The starting design is a minibinder of 89 residues that lays two helices against a largely helical target, chlorophyll synthase from Tetraselmis sp. GSL018, represented by what may be a single domain.

Target sequence: MYGEQGAKWTTVLMTDIPQLLAAAYLLGFREQPAHAALVTACVLVQMVIQRRLLFHGDILDNDVAYMAQSNPFMCLAIYVVTVAVSGPR

Starting binder sequence: SKKKEKLKKADKLMDKLVKKQKKQPEAALKIVVKEAEDEDEGGGGDEVREKRILVLFLLIWFVFHIFAMLMLIKVARKKRKEEIEEAEE

Backbone model:
Amino acid sequence: MYGEQGAKWTTVLMTDIPQLLAAAYLLGFREQPAHAALVTACVLVQMVIQRRLLFHGDILDNDVAYMAQSNPFMCLAIYVVTVAVSGPR
Amino acid sequence: SKKKEKLKKADKLMDKLVKKQKKQPEAALKIVVKEAEDEDEGGGGDEVREKRILVLFLLIWFVFHIFAMLMLIKVARKKRKEEIEEAEE
């Protein structure tokens, strides 16, 4: 098991991939570029947080900060997708 | 003693944060599931199928988020426990 390094990469992949797929879906299949852009912006903020708090620092010190800063943006992305698919085109 | 107290405080803060952040994505998921249940009216077959696929995708996204969160917490707690044991030696 990779320990800390493996946990960092798994977290990044499991967080970013579903959001990028959702953004691509909104842009390509639902033709909702405004919502897709908003989801993409949320992912980019999360990627910056991932780089700064997961990979750059020590997980011992940064795990609470990462969760507190990154997860609200992920939740916002979920709500944006929910709104986009619930309404008319 | 102060290092040990800091590490224990971080564990306590993480427990609070996990509890809070687990509930937020669940709320969005419930909205989409309810709309999938309501879509038997009016829409074409493609819309019904698309919404069922989106519900499944959001369920998978939620599971990935919970798994990533739990894995990161487990690694961070193990590392903090090791640091406490090293400090006691």

The binder's first helix runs along the target from D63 to S86. Its second covers a mostly nonpolar surface that includes target M14, P18, Y25, I78 and V81, with salt bridges near both ends. All structures and binding effects here are computed estimates, still to be confirmed by experiment. Each candidate makes one or more changes to the binder and is compared with the reference, the best design up to that point.

What do W61M and H65F do together? Binder W61 lies against target P18, Q19, M74, A77, I78 and V81, while H65 meets target N71 and M74. The candidate outperforms the starting design in silico and becomes the reference. M61 keeps the tryptophan's partners except M74, and F65 adds target C75. Flexible methionine and nonpolar phenylalanine may fit this greasy surface better, though neither can be credited alone.

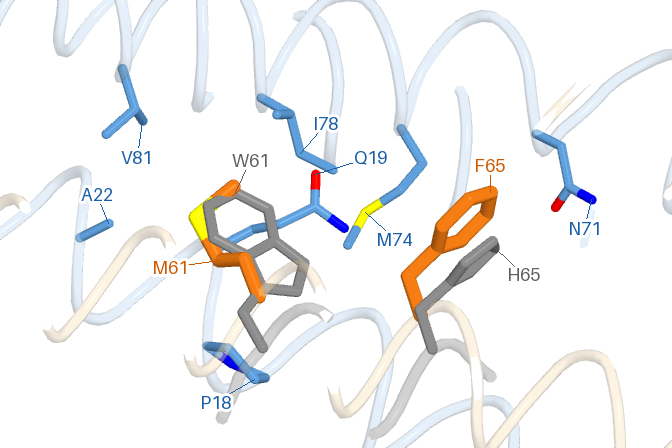
W61M and H65F, with old side chains in gray, new ones in orange and target residues, including P18, N71, M74 and I78, in blue. Throughout, dashed lines are the polar contacts of just the one model drawn; only those that persist from model to model count as bonds in the text.

How does V55T with L72P fare? Binder V55 grazes target V85, and L72 nestles among target L54, I59, Y66 and M67. The predicted loss is large, and the complex can no longer be modelled with confidence. Proline is the likelier cause, since it removes a well-surrounded leucine and cannot donate the backbone hydrogen bond a helix needs.

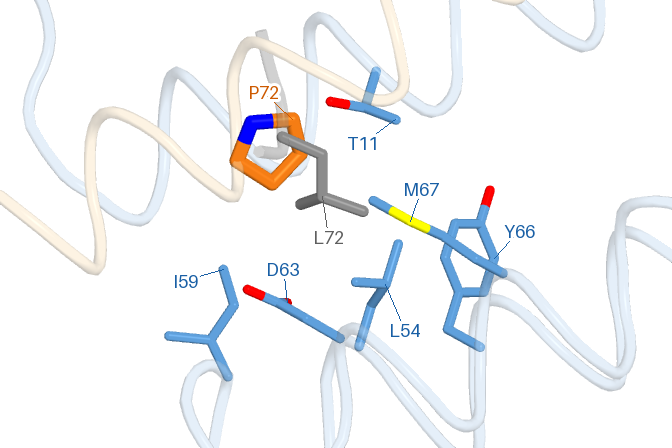
L72P with target L54, I59, Y66 and M67.

What follows from V18M and K51Q? Binder V18 touches target M67, and K51 leans on target V85. This candidate scores far below the reference, with no reliable placement on the target. The old contacts do not explain so large a drop, and the two changes cannot be separated.

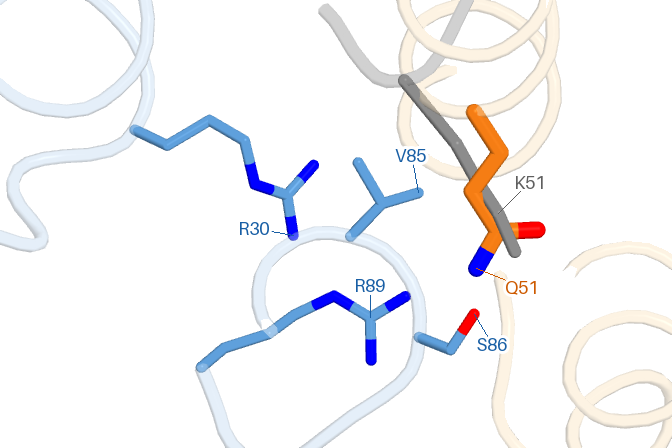
K51Q near target R30, V85 and S86.

Suppose P25W is paired with A68S? Binder P25 rests on target C75 and I78, and binder A68 on target T11. The pair is predicted to be deleterious, and the binder's position becomes uncertain. Tryptophan may be too bulky for the proline's place, or serine, which is polar and less inclined to form a helix, may suit the second site poorly.

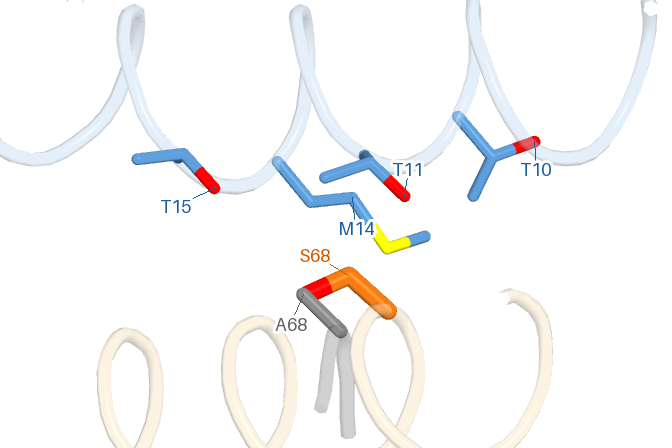
A68S beside target T10, T11, M14 and T15.

What is the effect of V32I, where the binder's valine touches target T82 and V85? It underperforms in silico. Isoleucine keeps the same partners, so its extra carbon reaches nothing new. Elsewhere, binder L17 and M61 gain contacts while F65 loses target C75, but these shifts offer no clear explanation.

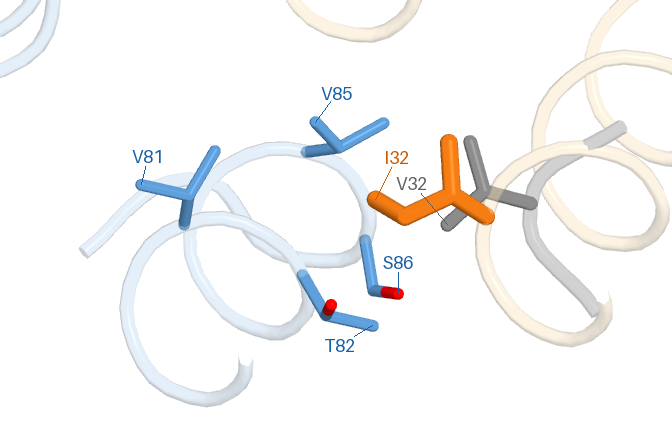
V32I with target V81, T82, V85 and S86.

What happens when two basic residues trade places, K79R and R80K? Binder K79 forms salt bridges with target E4 and D58, R80 pairs with target D63, and both touch target L60. The swap is expected to hurt badly, and it yields no trustworthy model of the complex. Charge is conserved, so the reach and hydrogen-bonding geometry of one or both side chains probably matter.

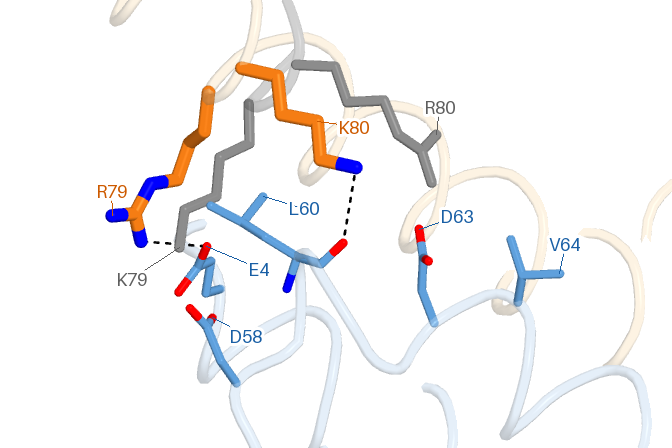
K79R and R80K among target E4, D58, L60 and D63.

How do L17F and V75P compare with the reference? Binder L17 brushes target V64 and A68, and V75 sits against target A7. Together they score far below it, leaving the binding arrangement unresolved. A proline within the second helix probably distorts it, although the larger ring at position 17 could contribute.

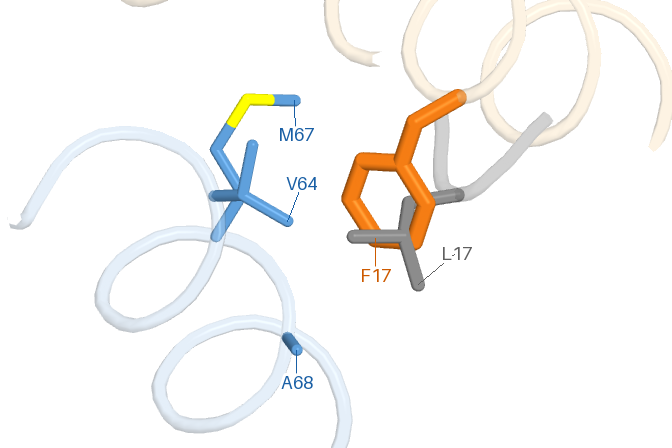
L17F facing target V64, M67 and A68.

What does adding a hydroxyl through F57Y do? Binder F57 lies against target L21, A22 and Y25. The result is a large predicted loss, with no dependable bound structure. Because this change comes alone, the effect belongs to the hydroxyl, which may crowd a snug site or be buried without a hydrogen-bonding partner.

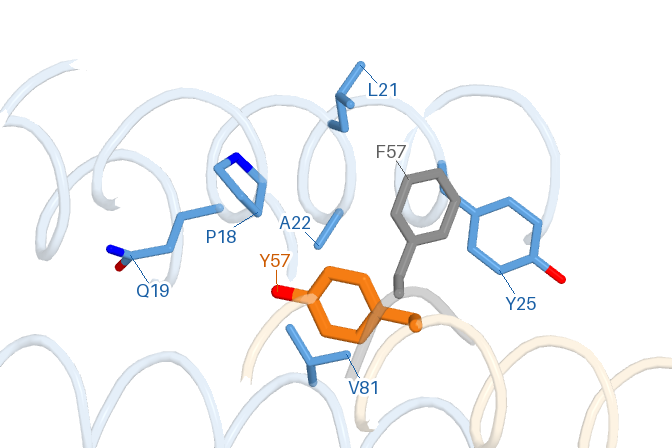
F57Y with target P18, L21, A22 and Y25.

And F64L, where the binder's ring covers target M14 and P18? This change is predicted to be deleterious. Leucine still touches both residues, while binder M61 picks up target M74 and F65 loses target C75. A broad, flat ring plausibly covers this patch more fully than a smaller, branched side chain.

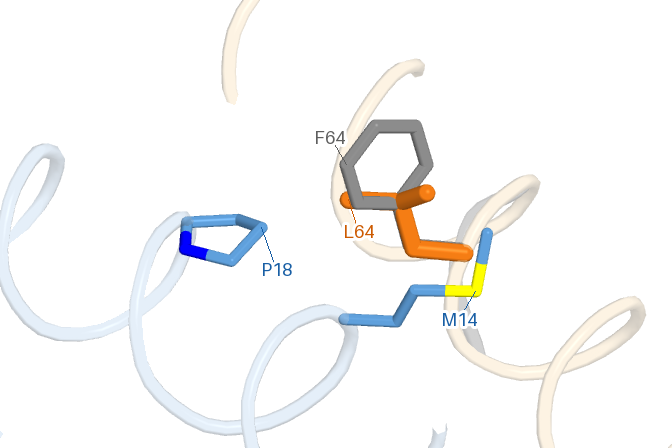
F64L against target M14 and P18.

What comes of removing a charge with E47Q? Binder E47 makes only glancing contact with target R30 and P88. The change is predicted to be neutral, and the reference stays. Glutamine skims target R30 and R89, suggesting that this peripheral charge contributes little despite the nearby arginines.

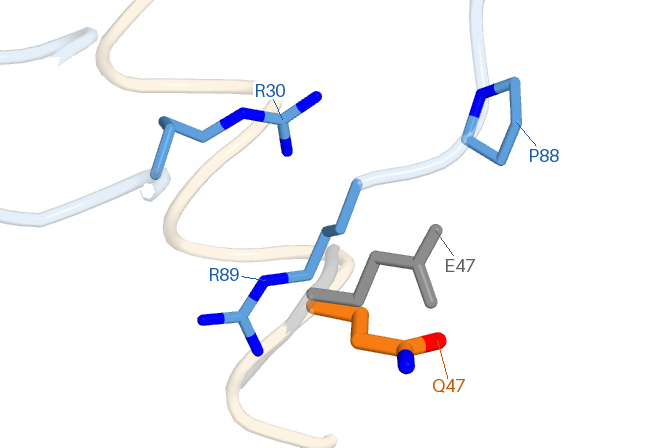
E47Q near target R30, P88 and R89.

How about A36I, at a binder position with no consistent target contact? It brings a predicted gain and is carried forward. I36 just reaches target V85, while binder L54 gains target V81 and A84 and gives up R30, and L17 gains target M67. The larger side chain may help its neighbours settle onto the nonpolar surface, since its own contact is so light.

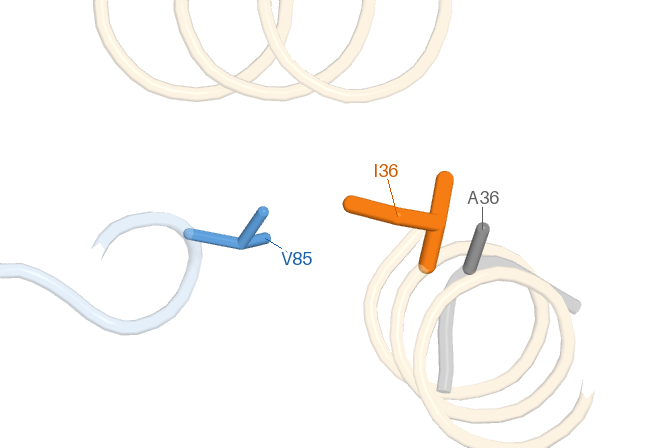
A36I beside target V85.

What do V18L and Q21N bring? Binder V18 now only grazes target M67, while Q21 hydrogen bonds to target N71 and the backbone of target M67. The candidate scores above the reference and replaces it. L18 still only brushes target M67, and N21 touches target N71 without either hydrogen bond. However, binder L17 settles onto target V64 and A68, and E50 gains a backbone hydrogen bond with target Y25. A better overall seating may outweigh the lost bonds, but neither change is isolated.

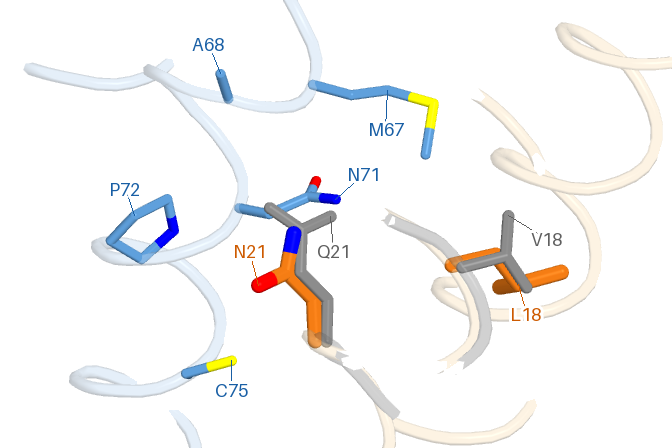
Q21N and V18L with target M67, A68 and N71.

What does L18I do to that light touch between the binder's leucine and target M67? The isomer underperforms in silico. It meets target M67 more firmly, yet binder E50 loses its backbone hydrogen bond with target Y25 while gaining contact with R30. Like the original valine, isoleucine branches next to the backbone, which may suit this helical position less well than leucine does.

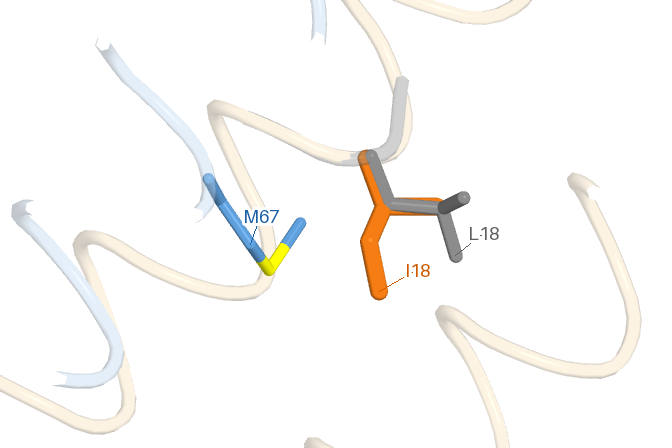
L18I next to target M67.

Consider L54V together with F64L: what results? Binder L54 spans target Y25, L26, V81, A84 and V85, and F64 covers target M14 and P18. The combination is expected to hurt greatly. V54 retains only target Y25 and V85, and L64 only target M14. F64L alone cost less on an earlier reference, which suggests that shortening position 54 adds to the loss by weakening a bridge between target helices.

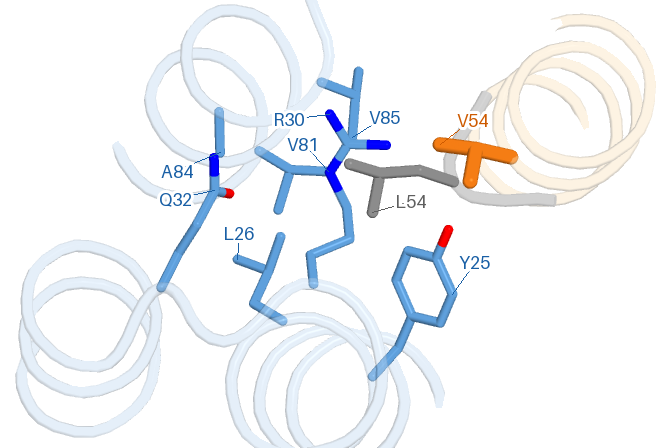
L54V among target Y25, L26, V81, A84 and V85.

Where do P25H and V55K lead? Binder P25 contacts target C75 and I78, and V55 contacts target V85. They lead to a predicted loss. H25 hydrogen bonds to target N71 and touches M74 and I78, and K55 still meets target V85. Meanwhile binder L17, A28 and V32 lose target A68, T82 and V85, respectively. The first helix appears to shift, perhaps to accommodate a larger residue at 25, though the lysine may share responsibility.

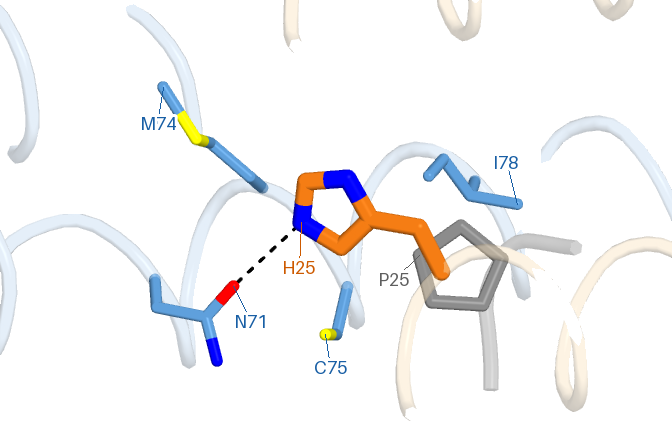
P25H with target N71, M74, C75 and I78.

What is the outcome of K6R with A28V? Binder K6 has no lasting target contact, and A28 sits against target T82. The candidate falls far below the reference in silico. R6 forms a salt bridge with target D61 and V28 keeps target T82, but binder E50 and R80 lose backbone hydrogen bonds and binder L54 loses target V81. Valine may act as a wedge where alanine allows close approach, although it is not tried alone.

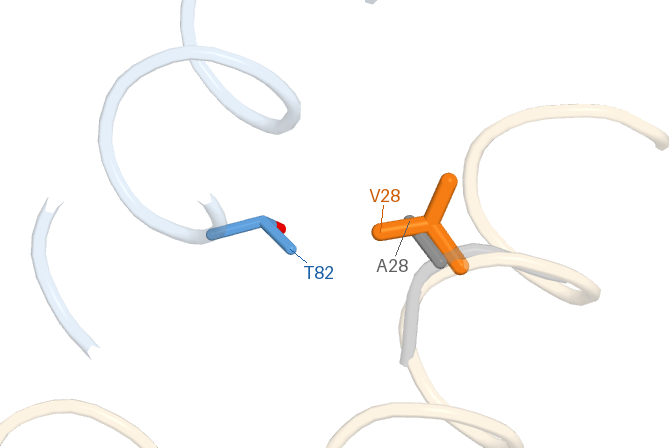
A28V against target T82.

How do A10R and K19Q perform? Binder A10 lightly touches target V64, while K19 has no regular partner on the target. The pair scores below the reference. R10 forms a salt bridge with target D63, hydrogen bonds to the backbone of target L60 and D61, and touches target V64, while Q19 remains unengaged. These contacts do not explain the loss, though R10 might compete with binder R80 for target D63.

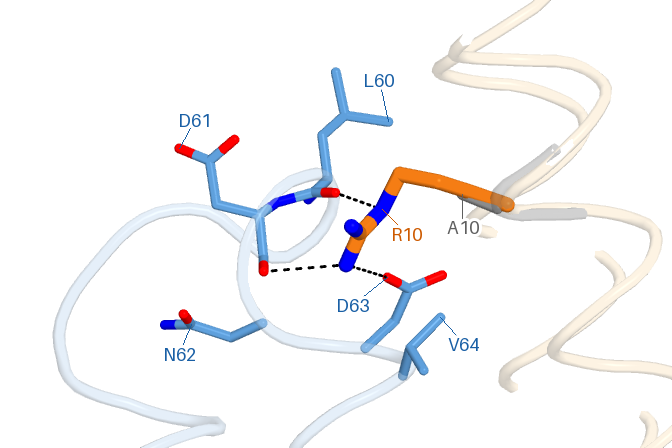
A10R with target L60, D61, D63 and V64.

What if F64L is combined with A68L? Binder F64 lies over target M14 and P18, and binder A68 faces target T11. The pair is predicted to be strongly deleterious, with no convincing docked arrangement. The drop exceeds that seen earlier for F64L alone, hinting that leucine at 68 is too large for the gap between the helices.

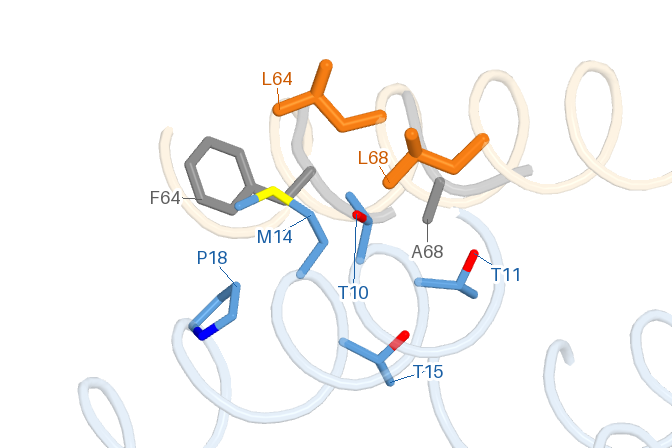
A68L and F64L with target T11, M14 and P18.

What do L17Y and L58Q do? Binder L17 contacts target V64, M67 and A68, and L58 contacts target I78, V81 and T82. This candidate underperforms by a wide margin in silico, and its placement is in doubt. Both changes put polar groups against largely nonpolar patches, and tyrosine also adds bulk, so either could be responsible.

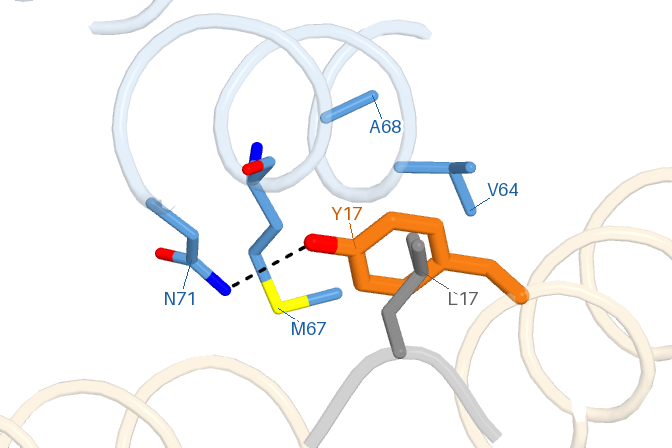
L17Y with target V64, M67, A68 and N71.

The best design overall carries V18L, Q21N, A36I, W61M and H65F. It scores far above the starting design, and its interface is predicted with confidence.

Final binder sequence: SKKKEKLKKADKLMDKLLKKNKKQPEAALKIVVKEIEDEDEGGGGDEVREKRILVLFLLIMFVFFIFAMLMLIKVARKKRKEEIEEAEE

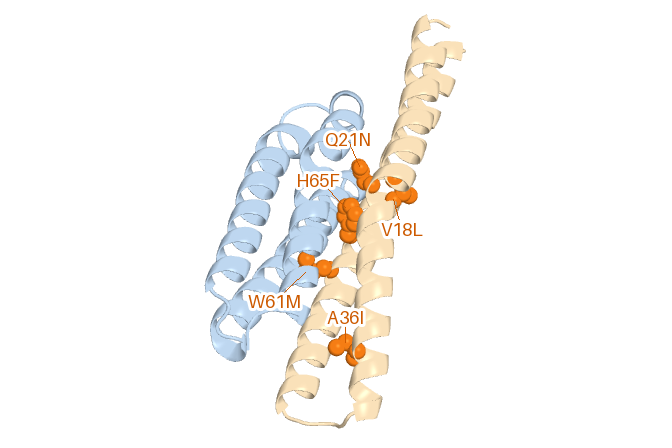
The final complex, with the target in pale blue, the binder in pale orange and side chains that differ from the start as orange spheres.

For this target, the predictions favor a continuous nonpolar face on the binder's second helix. Leucines at 54 and 58 cover the region around target V81, F57 meets target L21, A22 and Y25, and F64 covers target M14 and P18. The pair M61 and F65 fills the stretch between target P18, M74 and I78, and L72 sits among target L54, I59 and Y66. Charges belong at the ends, with binder E50 opposite target R30, K79 opposite target E4 and D58, and R80 opposite target D63.

On the first helix, the predictions favor binder L17 against target V64, M67 and A68, along with L18 paired with N21, valine at 32 and isoleucine at 36. Compact residues seem preferable at binder positions 25, 28 and 68, though that evidence comes only from paired changes. They argue against prolines within the second helix, a hydroxyl on F57, shrinking the large hydrophobic side chains at 54 and 64, and swapping K79 with R80. New salt bridges and hydrogen bonds are no guarantee of a predicted gain, and preserving the close nonpolar fit appears to matter more.